The starting design is an antibody Fv modelled against a bacterial acylphosphatase.

Target: MVIRRRVVISGLVQGVAFRWYTRSKARELGLLGWVRNLANGRVEATFEGEEQNVYKMIEWCRRGPSHSRVEDLKIYEESPTGEFSDFEIRHTGGTLW

Starting design: VH: EVQLVESGGGLVQPGGSLRLSCAASGFTLFYFYIHWVRQAPGKGLEWVASILALMEISSYADSVKGRFTISADTSKNTAYLQMNSLRAEDTAVYYCAREPPIYIEVTGGRVLEYWGQGTLVTVSS VL: DIQMTQSPSSLSASVGDRVTITCRASQSVYGDRVAWYQQKPGKAPKLLIYSTSKLQSGVPSRFSGSRSGTDFTLTISSLQPEDFATYYCQQDYGPSIITFGQGTKVELK

Computed backbone of the complex, before any changes:
Amino acid sequence: MVIRRRVVISGLVQGVAFRWYTRSKARELGLLGWVRNLANGRVEATFEGEEQNVYKMIEWCRRGPSHSRVEDLKIYEESPTGEFSDFEIRHTGGTLW
Amino acid sequence: EVQLVESGGGLVQPGGSLRLSCAASGFTLFYFYIHWVRQAPGKGLEWVASILALMEISSYADSVKGRFTISADTSKNTAYLQMNSLRAEDTAVYYCAREPPIYIEVTGGRVLEYWGQGTLVTVSS
Amino acid sequence: DIQMTQSPSSLSASVGDRVTITCRASQSVYGDRVAWYQQKPGKAPKLLIYSTSKLQSGVPSRFSGSRSGTDFTLTISSLQPEDFATYYCQQDYGPSIITFGQGTKVELK
Repeated sequence: MVIRRRVVISGLVQGVAFRWYTRSKARELGLLGWVRNLANGRVEATFEGEEQNVYKMIEWCRRGPSHSRVEDLKIYEESPTGEFSDFEIRHTGGTLW
Repeated sequence: EVQLVESGGGLVQPGGSLRLSCAASGFTLFYFYIHWVRQAPGKGLEWVASILALMEISSYADSVKGRFTISADTSKNTAYLQMNSLRAEDTAVYYCAREPPIYIEVTGGRVLEYWGQGTLVTVSS
Repeated sequence: DIQMTQSPSSLSASVGDRVTITCRASQSVYGDRVAWYQQKPGKAPKLLIYSTSKLQSGVPSRFSGSRSGTDFTLTISSLQPEDFATYYCQQDYGPSIITFGQGTKVELK
């Protein structure tokens, strides 16, 4: 089953190559979407793909790569759209809601 | 109803082996961290090991590394603790316990939401 | 590695007393990542408090949790007969690793 989740990750998560490792892992898991830094120091990502692989990706994010410290991870359920063709790093998000 | 039922405890000699089972019902263990926690007679709680079958991740306390192996059989909805090279200090009641599912939002630390009744392991000559 | 040191190791109290149990982390910990468990003789532990101060479903409101720096506190505002038990704090250290305090036995005076 294809699902889509958006996550917002808090902690020591910028300046530790978090986005690079996230893209690498997402591509390994065959997931589509994006990851970006937020101006408030958080990381935001969208993962779309096979349900079990999305869950693997989110748990990987919660554990975090070496030198990061993930303190909180919020999950937002979204409907899959099929809009993505790759997993990309996006530029820093401007407006935070 | 969520249930965890431990089995396989008993009397074993030092250097021996024993396999504990944790049969889960009311949920699919594949999406949950399952933990083993032990308690020596009259002593406190000691974390032993954990597994998440979905990601094939297991972790062990230093006191059991190299001797104990945690595993899961998702077709039987059961986790196992294979205990080798047993020592007298391994004598304890062994509990299995479960975290909340990994697919919901988790704030704060990891917690053990459900526990079994435990199975006694006695390592004695 | 973070050690969790509980105090006191035991205490005697009367029904109606306010009981306070402290759990100290050996170093500064991040977040509100402490849980508290109650264990009665011959029974498995039962989760009372998670995320430092949040009450597990079905737990009476006389139980509360708080934090000051590296000190985490479980409070029973008015001790009831069913509250005589051993209490454990717990925190997670790294992925899938859990550390318990040594326990505090609460006994009838």

Numbering is sequential along each chain. Binder residues are marked heavy or light; all others are the target's. The heavy-chain loops lie along a helical stretch bearing Q52, Y55, K56, E59 and R63, while heavy E105 and light Y30 reach K74 and E71 on a nearby strand.

Every structure and outcome here is predicted, and none is measured. Each trial edits the best design so far, the incumbent, and is compared with it.

## Trial 1

Does binding get worse or better with heavy Y33E and L54M?

Worse, the model predicts. In CDR-H1, heavy Y33 hydrogen-bonds to E59 and R63. Glutamate forms a salt bridge with R63 but puts a negative charge beside E59, which plausibly offsets the gain. In CDR-H2, heavy M54 keeps leucine's contact with Y55 and K56 but loses Q52.

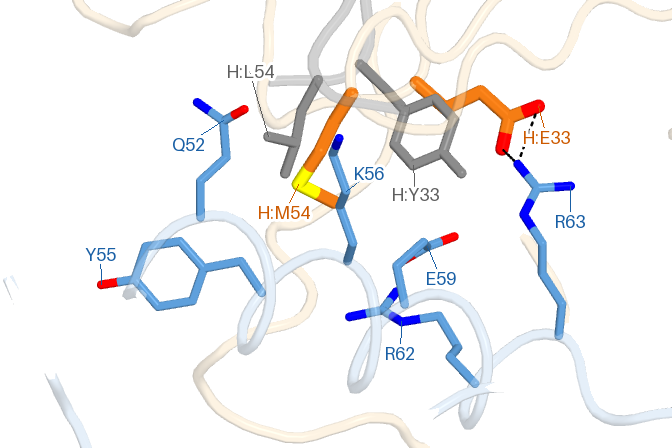
Heavy L54M and Y33E near Q52, Y55, K56, E59 and R63, with old side chains gray, new ones orange and target residues blue. Throughout, dashed lines are the polar contacts of just the one model drawn; a bond that most other predictions lack is treated as absent in the text.

## Trial 2

How would you characterise the effect of heavy Y33R and Y103F?

Very unfavourable: predicted binding suffers greatly. The variant cannot be placed reliably, so its contacts are unknown. Arginine could suit E59 but may repel R62 and R63. Heavy Y103, against Y55, gives up only a hydroxyl.

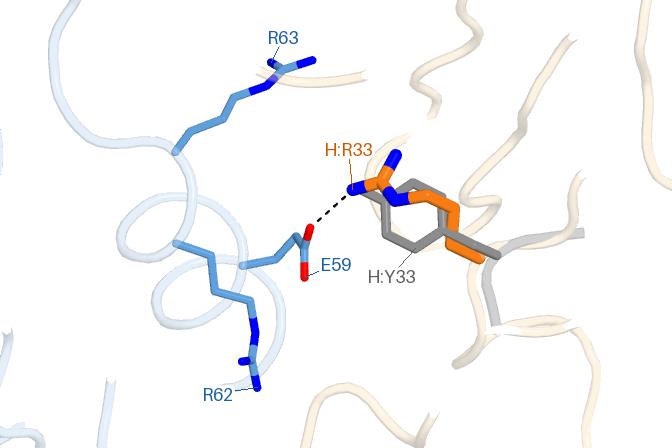
Heavy Y33R near E59, R62 and R63.

## Trial 3

What do heavy Y33H, L52G, E105D and T107F do to binding?

They are predicted to weaken it, and the pose is uncertain. Histidine shortens the side chain that bonded to E59 and R63, glycine removes the leucine against E59, aspartate has less reach toward K74, and phenylalanine adds bulk near D72. No single edit can be blamed.

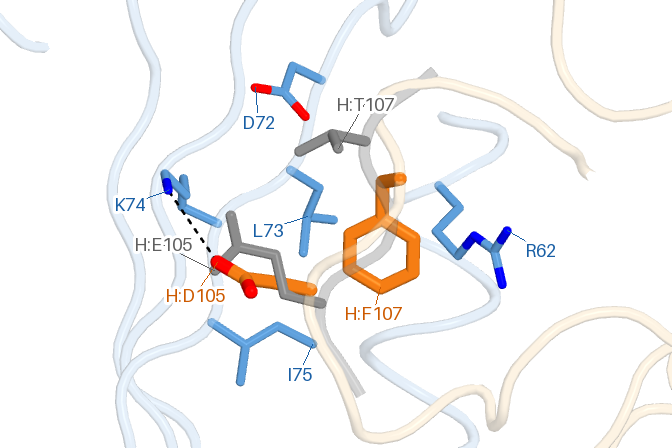
Heavy E105D and T107F near D72, L73 and K74.

## Trial 4

Is binding worse or better with heavy L54E and light P95E?

Much worse, most likely, with no dependable modelled pose. Heavy L54 lies against Q52, Y55 and K56, and a charge may suit that spot poorly despite the nearby lysine. Light P95 has no steady contact here, though proline could shape its loop.

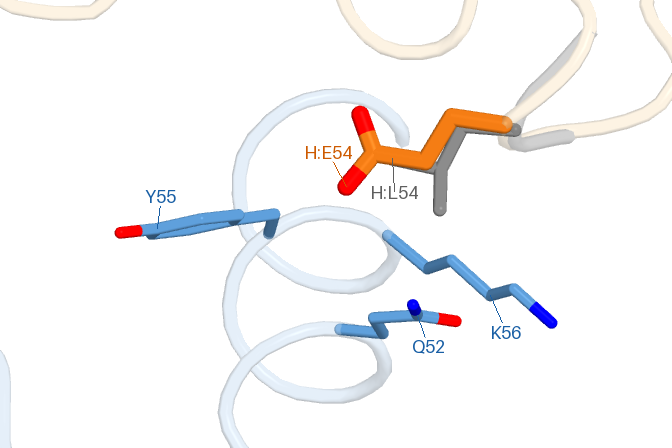
Heavy L54E, overlaid on the earlier pose, near Q52, Y55 and K56.

## Trial 5

How do heavy Y31R, L54I, I104Y and V106A affect binding?

Very unfavourably: computed binding drops sharply, and no trustworthy pose emerges. Arginine removes an aromatic ring from beside Y55, and isoleucine reshapes another of Y55's partners, so that patch may be disrupted. Heavy I104 and V106 only graze the target beforehand.

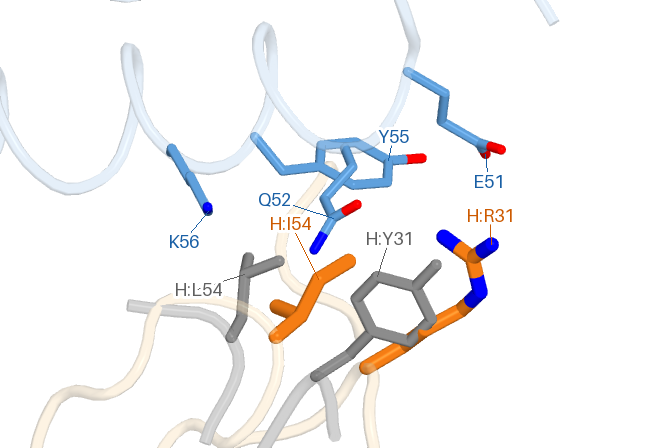
Heavy L54I and Y31R near Q52, Y55 and K56.

## Trial 6

What happens to binding with heavy Y33F and I104L?

It is predicted to weaken greatly, leaving the pose unresolved. Phenylalanine keeps the ring but lacks the hydroxyl for bonding to E59 and R63. Since heavy I104 only brushes I75, the hydroxyl is the likelier explanation, though it is not tested alone.

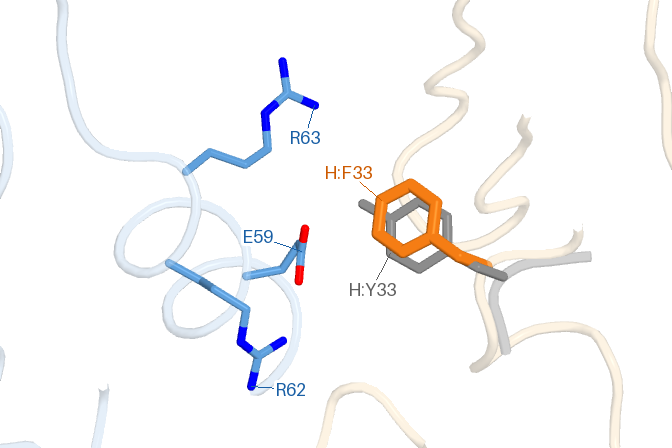
Heavy Y33F near E59, R62 and R63.

## Trial 7

Do heavy F30L and M55H make binding worse or better?

Much worse, by prediction, and the variant has no reliable placement. Heavy F30 rests against Q52, and heavy M55 against K56 and E59. A smaller leucine and a stiffer, more polar histidine may cover those side chains less well.

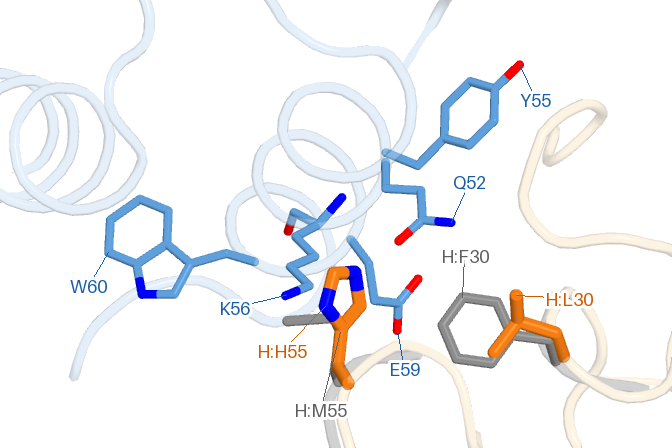
Heavy M55H and F30L, overlaid on the earlier pose, near Q52, K56 and E59.

## Trial 8

What is the effect of heavy I102F and light Y30S?

Favourable: predicted binding improves. In CDR-H3, isoleucine only skims the helix, whereas heavy F102 settles against E59 and R62, probably because a broad ring covers their long side chains better. Heavy E99 gains a salt bridge with R62. In CDR-L1, serine gives up tyrosine's close contact with E71. Both edits enter the incumbent.

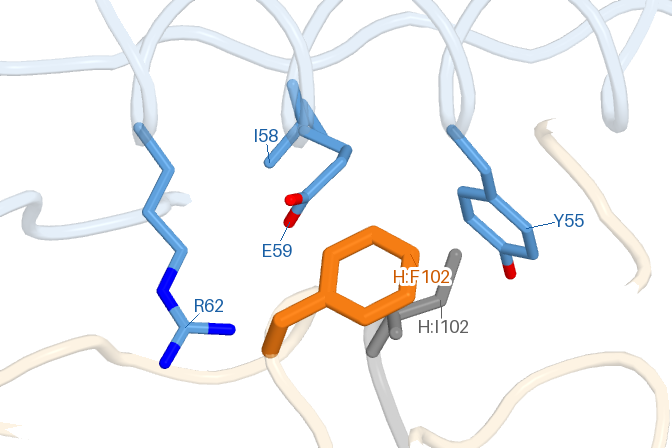
Heavy I102F near Y55, E59 and R62.

## Trial 9

What do heavy Y103F, E105T and R110Y, with light G94Y, do to binding?

They strengthen it in the model. Heavy R110 holds a positive charge close to R62. Tyrosine removes that likely repulsion, still lies against R62 and hydrogen-bonds to E59, while the heavy G109 backbone gains a bond to R62.

Heavy F103 stays against Y55. Heavy E105, by now only loosely touching the strand, becomes a similarly loose threonine, and light Y94 finds no steady partner. The contacts point to heavy Y110 without isolating it, and all four edits carry forward.

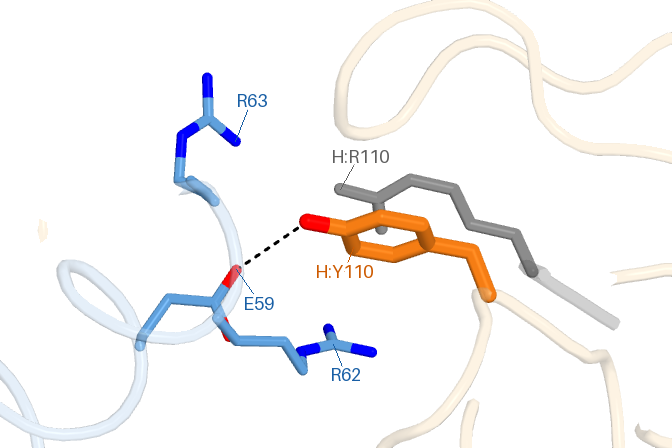
Heavy R110Y near E59, R62 and R63.

## Trial 10

Does binding get worse or better with heavy L54I, M55N, I57E and I104V?

Much worse, the model suggests, without settling on a pose. The CDR-H2 edits reshape or make polar a hydrophobic row lying along Q52, Y55, K56, E59 and R63, which may loosen its fit. Heavy I104 has only a glancing contact with I75 to lose.

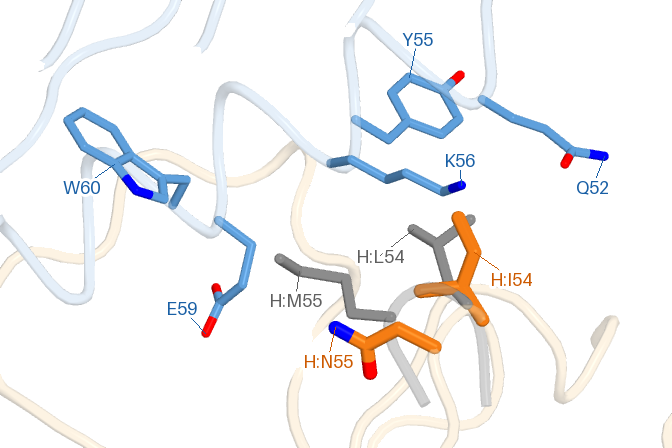
Heavy L54I and M55N, overlaid on the earlier pose, near Y55, K56 and E59.

## Trial 11

How would you characterise the effect of heavy T28N and T105S?

Favourable: binding is expected to improve. Threonine only brushes I75, but heavy S105 hydrogen-bonds to its backbone, perhaps because losing a methyl lets the hydroxyl approach. Heavy T107 gains a bond to D72, and light R33 meets R69. Heavy position 28 has no steady contact either way. Both edits join the incumbent.

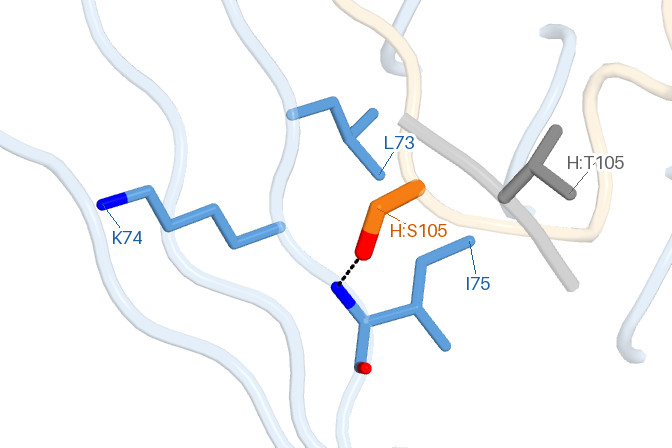
Heavy T105S near L73, K74 and I75.

## Trial 12

What do heavy L54I, G109L and Y110F, with light Y93Q, do to binding?

They weaken predicted binding greatly. Heavy I54 keeps K56 but loses Q52 and Y55. Heavy L109 loses glycine's backbone bond to R62, heavy F110 has no hydroxyl for E59, and light Q93 lets go of R69. Bonds from heavy V106 to L73 and heavy T107 to D72 also vanish, so the damage is probably shared.

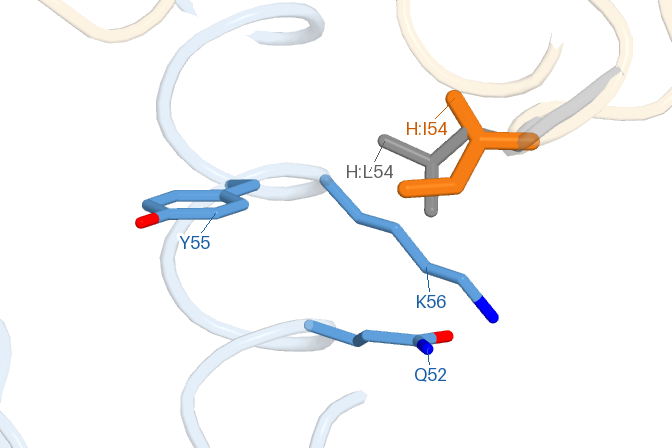
Heavy L54I near Q52, Y55 and K56.

## Trial 13

Is binding worse or better with heavy S105V and light S96V?

Much worse, according to the prediction. Heavy S105 bonds to the I75 backbone and light S96 to R63; valine lacks a hydroxyl, and neither replacement keeps a steady contact. Bonds from heavy Y33 to R63 and heavy T107 to D72 go too, suggesting that the serines help seat their neighbours.

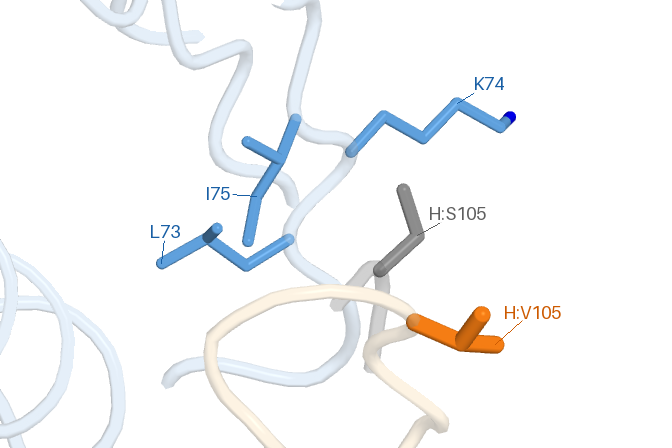
Heavy S105V near L73, K74 and I75.

## Trial 14

How do heavy E99Q and S105D, with light P95Q and S96E, affect binding?

Very unfavourably: modelled binding suffers badly. Neutral heavy Q99 loses the salt bridge with R62, and heavy D105 trades the I75 bond for contact with K74. Light Q95 loses proline's contact with R63. Light E96 gains a salt bridge there, apparently too little to compensate, as bonds to E71, D72 and L73 also disappear.

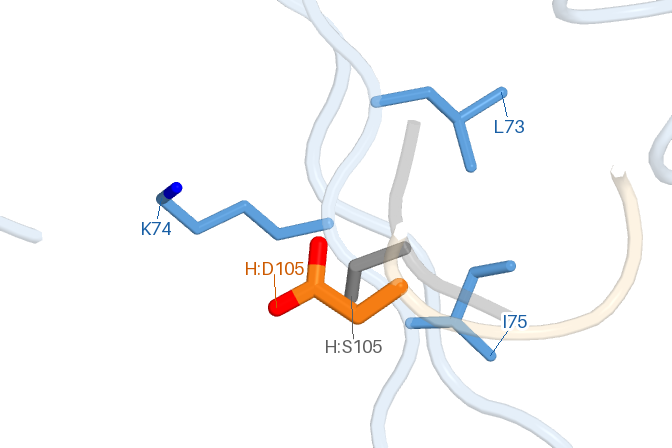
Heavy S105D near L73, K74 and I75.

## Trial 15

What happens to binding with heavy Y31L and L54V?

It is predicted to weaken greatly, and no credible pose results. Both original residues lie against Y55. Smaller replacements may leave its ring poorly covered, even though they are hydrophobic.

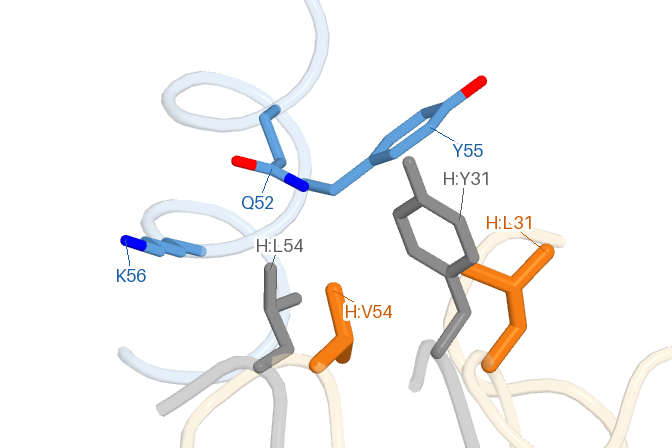
Heavy L54V and Y31L near Q52, Y55 and K56.

## Trial 16

Do heavy S105T and G108A make binding worse or better?

Worse, the model predicts. Heavy A108 gains contact with E71 and a backbone bond to R62, but threonine loses the I75 bond, echoing trial 11. Bonds from heavy T107 to D72, light S30 to R69 and light D32 to E71 also go. The added methyl groups may nudge the loop out of place.

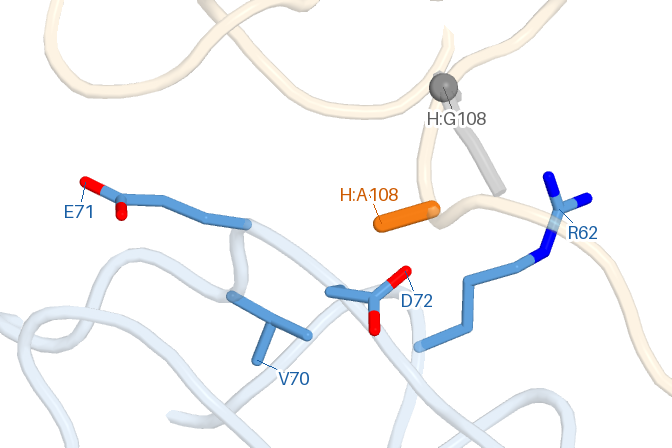
Heavy G108A near R62, E71 and D72, with the old binder overlaid on the new pose.

## The final design

The best design overall comes from trial 11. It carries heavy T28N, I102F, Y103F, E105S and R110Y, plus light Y30S and G94Y. It is predicted to bind far better than the start, with a confidently modelled interface.

Final design: VH: EVQLVESGGGLVQPGGSLRLSCAASGFNLFYFYIHWVRQAPGKGLEWVASILALMEISSYADSVKGRFTISADTSKNTAYLQMNSLRAEDTAVYYCAREPPFFISVTGGYVLEYWGQGTLVTVSS VL: DIQMTQSPSSLSASVGDRVTITCRASQSVSGDRVAWYQQKPGKAPKLLIYSTSKLQSGVPSRFSGSRSGTDFTLTISSLQPEDFATYYCQQDYYPSIITFGQGTKVELK

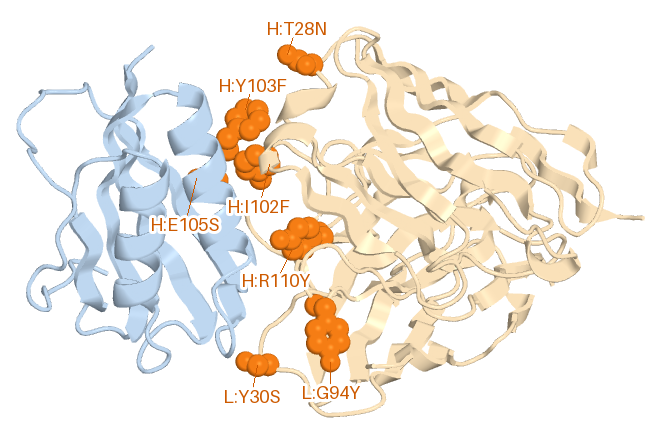
The final complex, with the target pale blue, the binder pale orange and side chains that differ from the start as orange spheres.

## What the target wants

Because edits come in groups, individual preferences are inferences. Along Q52, Y55 and K56, the predictions favour aromatic rings at heavy 30, 31 and 103, leucine at heavy 54 and methionine at heavy 55. Around the mixed charges of E59, R62 and R63, they favour tyrosines at heavy 33 and 110, which both cover side chains and hydrogen-bond, supported by heavy F102 and E99 and light P95 and S96.

Along the strand from R69 to I75, they favour a small hydroxyl side chain at heavy 105 and intact hydrogen bonds from heavy V106 and T107 and light S30, D32 and Y93. They disfavour replacing heavy Y33 or L54 even with close relatives, enlarging heavy G108 or G109, removing bonded hydroxyls, and placing a charge where it meets a like charge on the helix.